Client: The target is a PadR family transcriptional regulator from a Chloroflexota bacterium: MKLEYFIIGLLKLKPLTGYDLKKFLDIEGRFIRRRTPLSQIYNTLNRMAENGLLTFENELQEGKPDRKVYTVTSKGDEYFMAWLTAPHQPSFRFQERDFLGKIMFAYYLDTPTILQQLRTELDYRKEQIAAFRPRSRALQVSPAFDGNLEHAQAIADLLHEYGASSVDHYVSWLESTIQFFENWNAD

My starting design is a 67-residue minibinder: HMKPDELANLIVTNVNYDKLTDEVKEKVNALAETFLEFWLSPPDDPELIARLEKAAQEALDAIKASQ

The two are predicted to dock like this:
Amino acid sequence: MKLEYFIIGLLKLKPLTGYDLKKFLDIEGRFIRRRTPLSQIYNTLNRMAENGLLTFENELQEGKPDRKVYTVTSKGDEYFMAWLTAPHQPSFRFQERDFLGKIMFAYYLDTPTILQQLRTELDYRKEQIAAFRPRSRALQVSPAFDGNLEHAQAIADLLHEYGASSVDHYVSWLESTIQFFENWNAD
Amino acid sequence: HMKPDELANLIVTNVNYDKLTDEVKEKVNALAETFLEFWLSPPDDPELIARLEKAAQEALDAIKASQ
């Protein structure tokens, strides 16, 4: 997920400083994005303001540097909504967090759109499981391999079991989340 | 002659981060951490201001050396 979408999604809740955005990204955003350096947040904010996606007002502070409080423009809102409403294209790796970032802001979508995106993601993961899980995991090595093949195979199998259980848990979460929205009575 | 907090803020908010070398990024990130600590603290802590001044100078020197 691009940092710009995360920034706009947060600013649509209320005007914030880059400092406030840093705190949110480090704590509440930790499941969605890698930690972002404070200077990179400000570089992104400056570029977004130059491109007309954000505006800001300077607030004076005694004993501390002045702060910029950012607000989303109508152009910024359109940019965000185009991304949020776009048809979901599942990433090859389920660990990619772009989809969870969309779900974080799904309250701007109607329920049929949320369900279509969730079902698209679920179907893709089920197809991957069907394609890859029955495959042989026996390591193929050259005659020049000078390691312990039994240990190499055991380690590969341990990593596979961790990955397989992780995607099974994700599939269960997708199924439960779909059921949640199917029962939702939002008007 | 800028105050340490003003220099730190200028560096942190204006540096073109993505174009920095890894060595310079390390100094800028260390400065940013000290600046955040300053932001959360009372403004008249002389030990914190001295640490901020040192971190700001190290970041500035690293930026100049990389140009």
């Amino acid at each position: 997920m691009k940092l710009e979408y995360f920034i706009i999604g947060l600013l649509k809740l209320k005007p914030l400083t880059g400092y406030d955005l840093k705190k949110f990204l480090d704590i509440e955003g930790r499941f969605i994005r890698r930690r972002t350096p404070l200077s990179q947040i400000y570089n992104t904010l400056n570029r977004m303001a130059e491109n007309g996606l954000l505006t800001f007002e300077n607030e004076l502070q005694e004993g501390k540097p002045d702060r910029k409080v950012y607000t989303v423009t109508s152009k910024g809102d359109e940019y965000f909504m185009a991304w949020l409403t776009a048809p979901h294209q599942p990433s090859f790796r389920f660990q990619e967090r772009d989809f969870l970032g969309k779900i974080m802001f799904a309250y701007y979508l109607d329920t049929p759109t949320i369900l279509q995106q969730l079902r698209t993601e679920l179907d893709y993961r089920k197809e991957q499981i069907a394609a890859f899980r029955p495959r042989s995991r026996a390591l193929q090595v050259s005659p020049a391999f000078d390691g312990n093949l039994e240990h190499a195979q055991a380690i590969a199998d341990l990593l596979h079991e961790y990955g397989a259980s992780s995607v099974d848990h994700y599939v269960s979460w997708l199924e439960s989340t779909i059921q949640f929205f199917e029962n939702w009575n939002a008007d | 002659h800028m105050k340490p907090d003003e220099l730190a803020n200028l560096i942190v908010t204006n540096v073109n981060y993505d174009k920095l070398t890894d060595e310079v990024k390390e100094k800028v990130n260390a400065l940013a951490e000290t600046f955040l600590e300053f932001w959360l603290s009372p403004p008249d802590d002389p030990e914190l201001i001295a640490r901020l001044e040192k971190a700001a100078q190290e970041a500035l020197d690293a930026i100049k050396a990389s140009q």

What is the site like?

Consultant: The target's helices present Y19, D20, K22, K23, D26, L38, S39, Q40, Y42, N43 and N46. Loops add T17, R35, P37 and the stretch from Q61 to D66, followed by R67 on a strand. The starting design has no reliably predicted position on the target. All structures and binding effects here are computed, not measured in a laboratory.

Client: Imagine the starting design with A32→E + A50→E. How would its affinity compare?

Consultant: Predicted affinity is lower. The mutations replace small alanines with acidic side chains in the binder's second and third helices. Neither version docks convincingly, so there are no contacts to explain the drop.

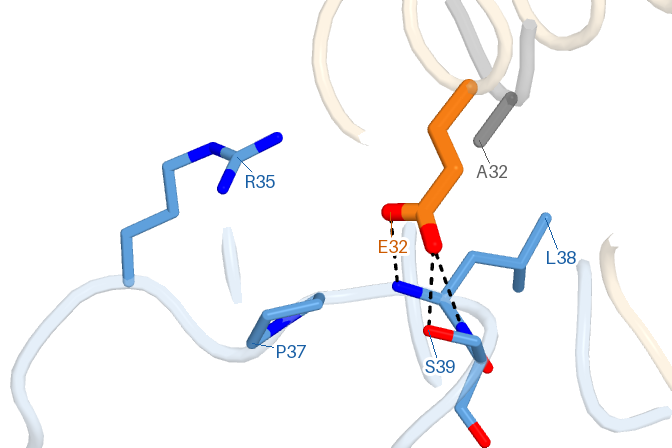
A32→E near target R35, P37, L38 and S39, with the old side chain gray, the new one orange and target residues blue. Only one of the repeated predictions is pictured each time, with dashes for its possible hydrogen bonds; the discussion ignores those that don't recur across predictions.

Client: What does I11→L + L36→A + L40→F do to complex formation?

Consultant: Complex formation is predicted to be disfavoured. This reshapes a hydrophobic side chain in the first helix, and trims one leucine and enlarges another in the second. The binder still finds no clear placement, and the three effects can't be separated.

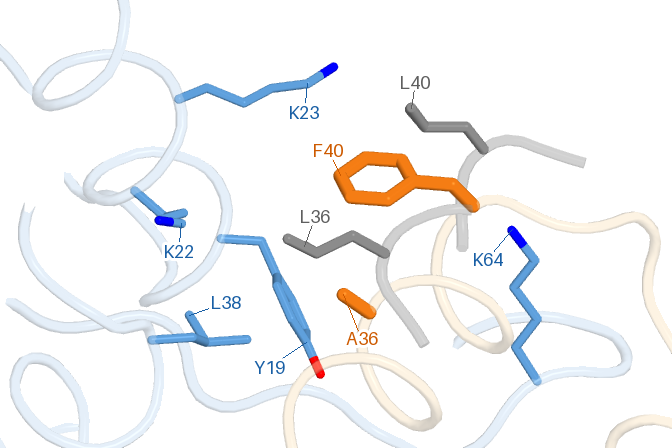
L36→A and L40→F with target Y19, K22, K23, L38 and K64.

Client: Can T13→M + V15→L + L40→M be regarded as beneficial for engaging the target?

Consultant: No, it is predicted to be detrimental. Binder positions 13, in the first helix, and 15, in the following loop, gain hydrophobic bulk, while 40 becomes more flexible. The docking remains too uncertain to say why that hurts.

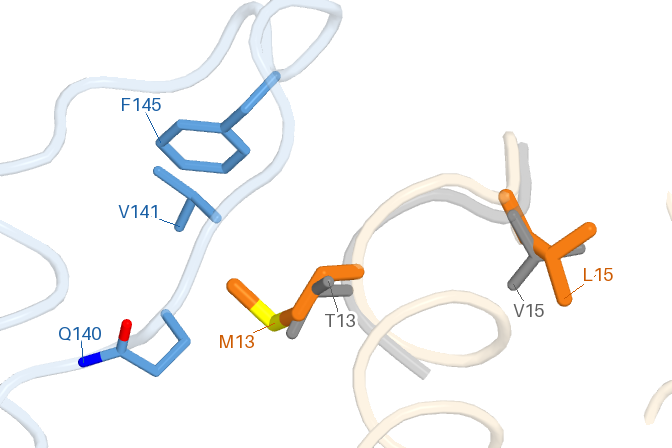
T13→M and V15→L near target Q140, V141 and F145, with the old binder laid onto the new pose.

Client: Would A32→G hurt the binder's grip?

Consultant: No, the predicted grip improves, and the binder now settles into a defined position. G32, in the second helix, just grazes target L38. Glycine usually destabilizes a helix, but losing the methyl group may let this one approach the target more closely. That would also fit the poorer result with glutamate here, though it came with another mutation. The G32 design becomes the parent sequence, on which we build.

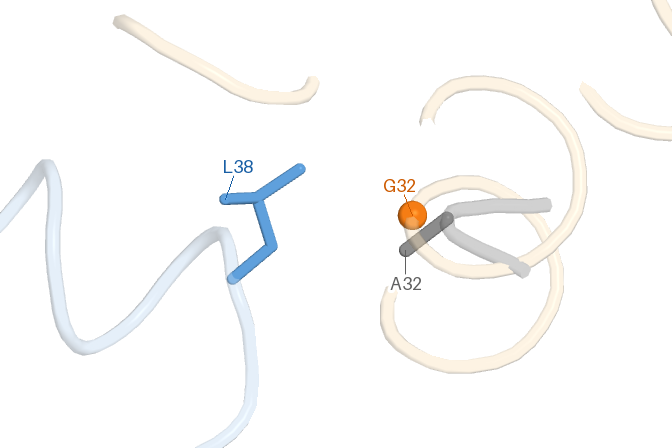
A32→G beside target L38.

Client: Could S41→Y give a tighter hold?

Consultant: No, the predicted hold is looser. Binder S41, in the loop after the second helix, makes a backbone hydrogen bond to target K64. With tyrosine, the docking becomes uncertain. Since that bond uses the main chain, the large ring may disturb the loop's shape.

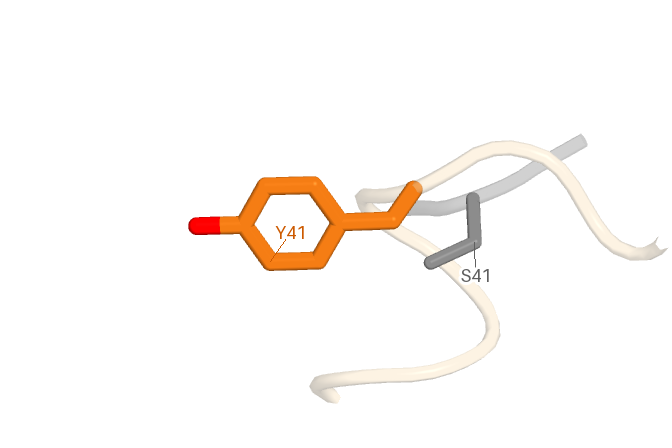
S41→Y, with no target residue close enough to be drawn.

Client: Suppose the parent sequence takes N29→Q + L36→I. How does affinity compare?

Consultant: Predicted affinity is much lower. In the parent's second helix, N29 rests against target P37 and L36 against target Y19, whereas the variant has no dependable placement. Glutamine's extra length or isoleucine's branching near the backbone could spoil a close fit, but I can't tell which.

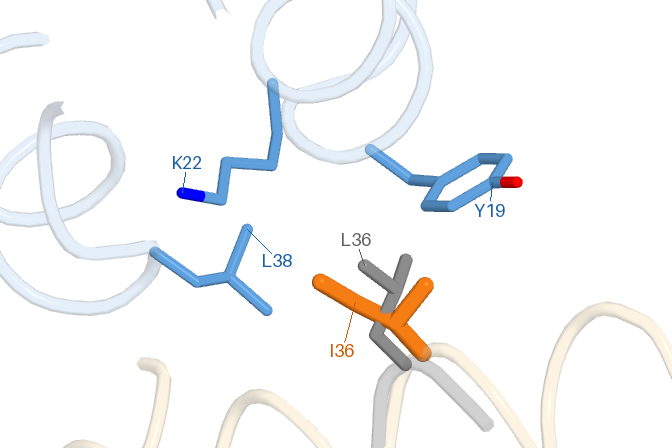
L36→I with target Y19, K22 and L38.

Client: What is the prediction for complex formation with E26→A?

Consultant: It should be essentially unaffected. Neither glutamate nor alanine at this second-helix position keeps a steady contact with the target, which probably explains the tolerance. Binder Y17 gains a backbone hydrogen bond to target N43, without a net benefit. The parent sequence keeps E26.

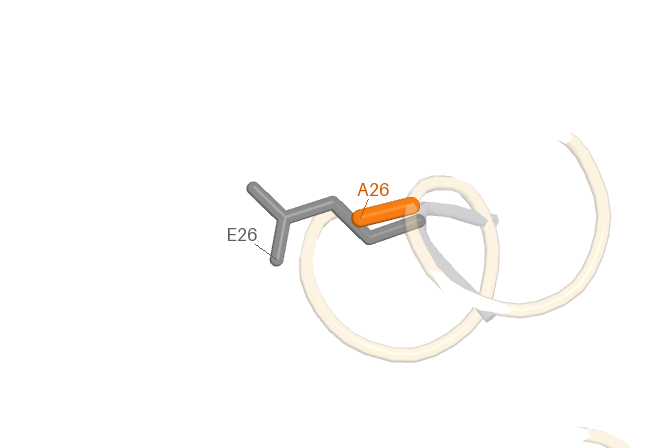
E26→A, with no target residue near enough to show.

Client: Is V12→E beneficial for engagement?

Consultant: No, it is predicted to be strongly detrimental. V12, in the binder's first helix, lies against target L38 and hydrogen-bonds through its backbone to target S39. With glutamate, no clear docking survives. A longer, charged side chain is probably costly to bury against a leucine.

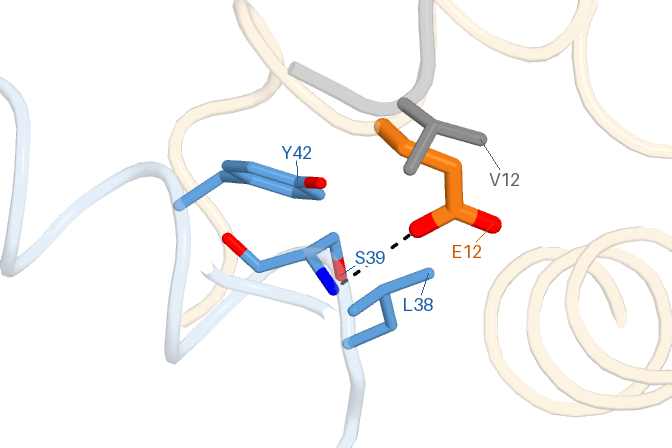
V12→E with target L38, S39 and Y42.

Client: Would V28→L hurt the grip?

Consultant: Yes, it is expected to weaken binding greatly. V28, in the second helix, only brushes target S39, yet leucine leaves the binder without a defined position. So light a contact doesn't explain the loss. The larger residue may crowd the interface or the binder's own core.

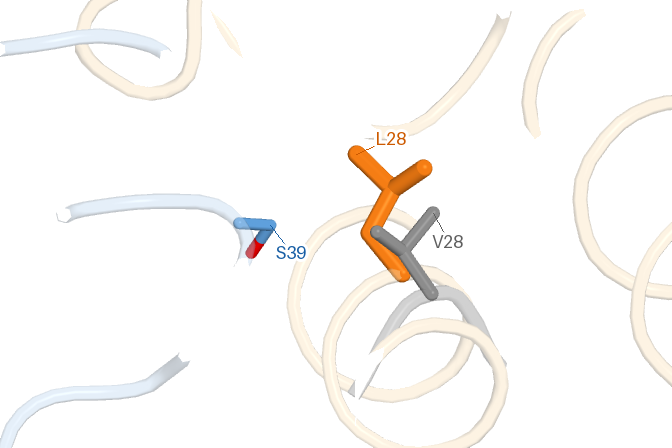
V28→L beside target S39.

Client: Could W39→F + P43→D tighten the hold?

Consultant: No, the modelled hold is looser. Binder W39, late in the second helix, nestles against target Y19, Q61 and R67, with a backbone hydrogen bond to target K64. Binder P43, in the next loop, lies on target G63 and K64. The variant's docking is uncertain, and either the smaller ring or the exchange of rigid proline for a charged residue could be responsible.

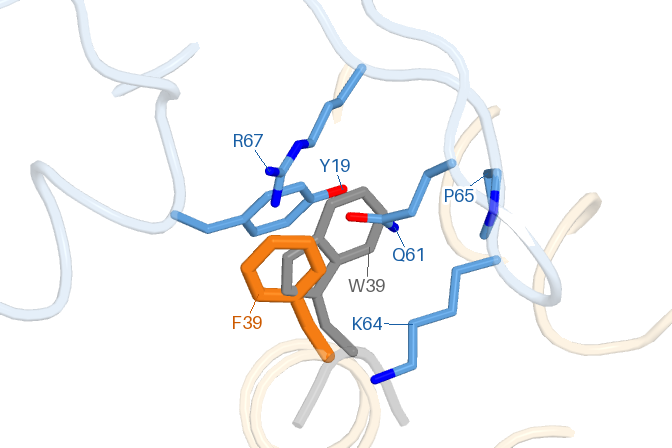
W39→F with target Y19, Q61, K64, P65 and R67.

Client: Imagine the parent sequence with D5→I + F38→W + L40→Y. Where does affinity go?

Consultant: Predicted affinity is higher. In the first helix, I5 touches target P65, as aspartate did. In the second, W38 covers target K64 and P65, where phenylalanine reached only K64. L40 scarcely met target K64, but Y40 hydrogen-bonds to the backbone of target Y19. Binder L36 also picks up target L38, while S41 loses its bond to target K64 and P43 its contact with target G63.

The broader ring and the new hydroxyl plausibly help, but no mutation is tested alone. All three enter the parent sequence.

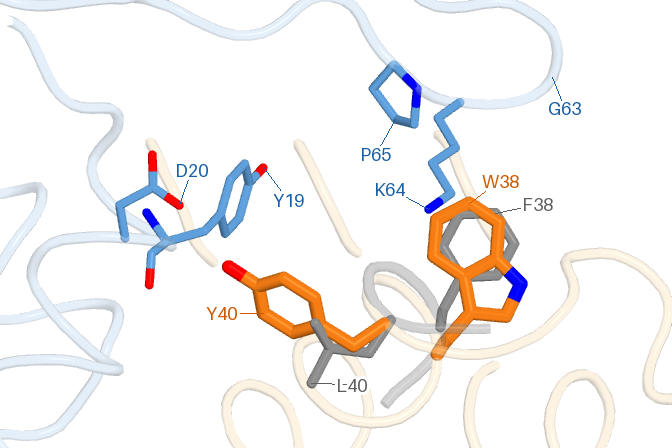
F38→W and L40→Y with target Y19, D20, G63, K64 and P65.

Client: How does W39→F on its own affect complex formation?

Consultant: It is predicted to be disfavoured. Phenylalanine keeps the contacts with target Y19, K64 and R67, and the backbone bond to K64, but loses target Q61 and P65. Tryptophan's double ring seems necessary to span this patch, so the same mutation may well have contributed to the earlier pair's loss.

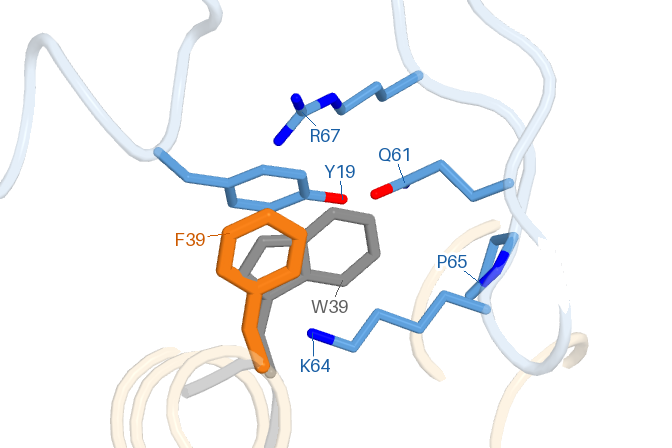
W39→F among target Y19, Q61, K64, P65 and R67.

Client: Can I11→R + Y17→L + D18→E be considered beneficial?

Consultant: No, it is predicted to be highly detrimental. I11, in the first helix, has only a glancing contact with target S39. In the following loop, Y17 spreads across target P37, S39, Q40 and N43, while D18 hydrogen-bonds to target N43 and forms a salt bridge with target R47. The variant has no trustworthy placement. Losing the broad ring is one possible cause, but so are the new charge at 11 and the longer acid at 18.

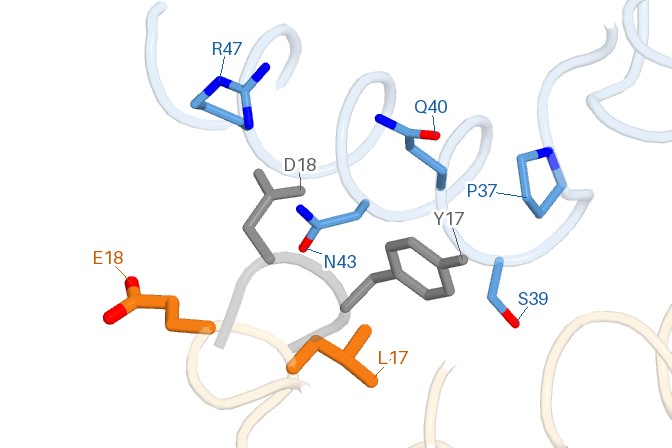
Y17→L and D18→E near target P37, S39, Q40, N43 and R47, with the variant laid onto the earlier design's pose.

Client: Would I5→G + F35→L hurt the grip?

Consultant: No, the predicted grip improves greatly. G5 barely reaches target P65, which isoleucine pressed against, and L35, in the second helix, meets target Y19 just as phenylalanine did. Elsewhere, binder V12 gains packing on target S39, and Y17 a backbone bond to target N43. Binder D18 loses both its interactions, L36 leaves target L38, and E33 comes near the like-charged target D26.

Those mixed changes don't explain so large a gain, though smaller side chains may let the binder sit better. This becomes the parent sequence.

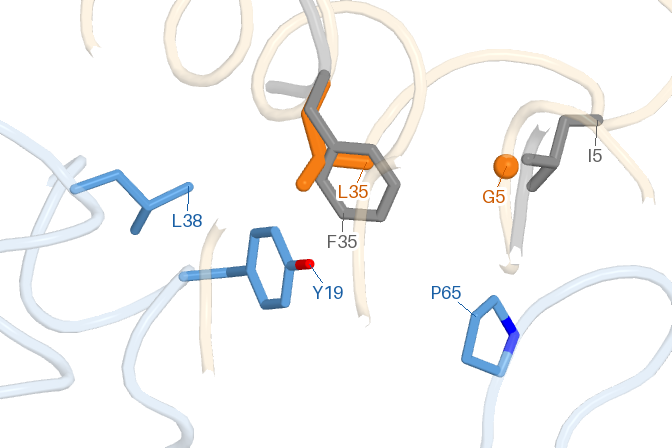
F35→L and I5→G with target Y19, L38 and P65.

Client: Could N9→Q + L36→M give a tighter hold?

Consultant: No, the predicted hold stays similar. In the first helix, Q9 keeps asparagine's hydrogen bond to target Y19 and contact with target P65, adding packing on Y19 and a bond to the backbone of target D66. M36 extends leucine's reach from target Y19 and K22 to K23 and L38. However, binder W38 loses a backbone bond to target K64. That loss, or the cost of ordering longer side chains, may offset the additions. The parent sequence stays.

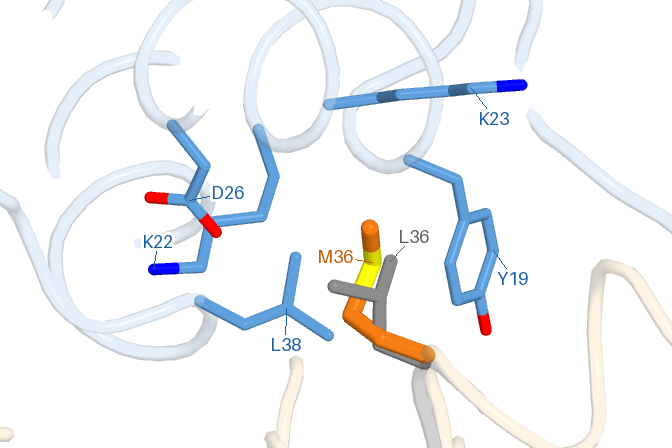
L36→M with target Y19, K22, K23, D26 and L38.

Client: Imagine changing only L35→F. How would affinity compare?

Consultant: Predicted affinity is far lower. Both residues lie against target Y19, but the surroundings shift. Binder L36 gains packing on target L38, and W39 on target K64. Meanwhile V12 loses its packing on target S39, W38 its backbone bond to target K64, and Y40 its packing on target Y19. The rigid ring seems to unsettle the fit. Because G5 is retained, this suggests that leucine supplied much of the gain from I5→G + F35→L.

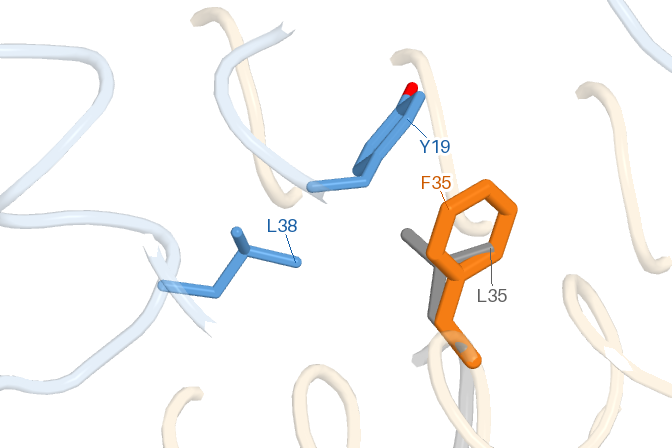
L35→F with target Y19 and L38.

Client: What would V12→T do to complex formation?

Consultant: It is predicted to leave it about the same. Threonine preserves valine's contacts with target L38 and S39, including the backbone bond to S39. Set beside the glutamate result, this suggests that a compact, branched, uncharged side chain suits the position and that a hydroxyl is tolerated. The parent sequence keeps V12.

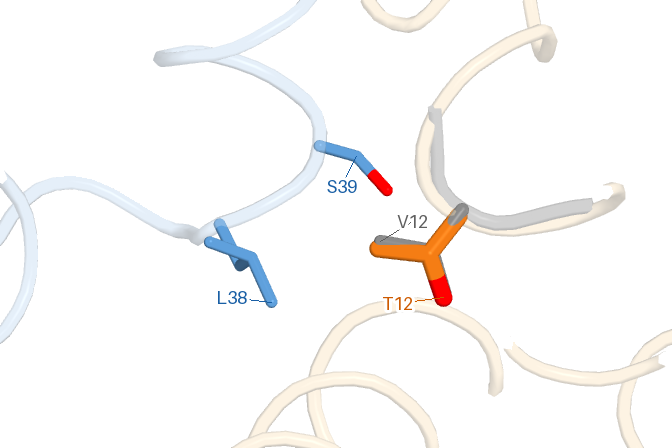
V12→T with target L38 and S39.

Client: Which design is best overall?

Consultant: The one carrying D5→G + A32→G + F35→L + F38→W + L40→Y. It is predicted to bind far better than the start, with a confidently modelled interface: HMKPGELANLIVTNVNYDKLTDEVKEKVNALGETLLEWWYSPPDDPELIARLEKAAQEALDAIKASQ

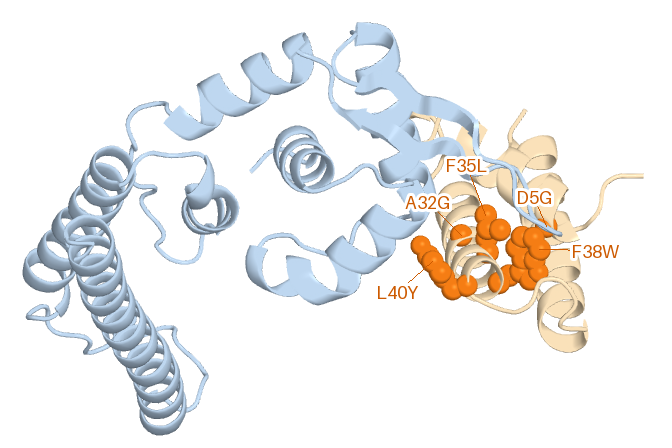
The whole final complex, with the target pale blue, the binder pale orange and side chains that differ from the start as orange spheres.

Client: So what does this target want from a binder?

Consultant: The predictions favor surrounding target Y19 with the binder's L35, L36, W39 and Y40, plus a hydrogen bond from N9. Y40 also bonds to target D20. Along the target's Q61 to R67 stretch, they favor tryptophan at binder position 39, accompanied by W38 and P43, with backbone bonds from W38, W39 and S41 to target K64.

Around target P37 to N46, they favor valine or threonine at binder position 12, valine at 28 and glycine at 32. Binder T13, Y17 and N29 complete that patch, and E33 forms salt bridges with target K22 and R35, though their individual contributions are untested.

They argue against glutamate at 12, leucine at 28, phenylalanine at 35 or 39, and tyrosine at 41. Extra contacts alone don't ensure better predicted binding: this site appears to reward broad rings by the target's loop and compact side chains where the binder's helices approach closely.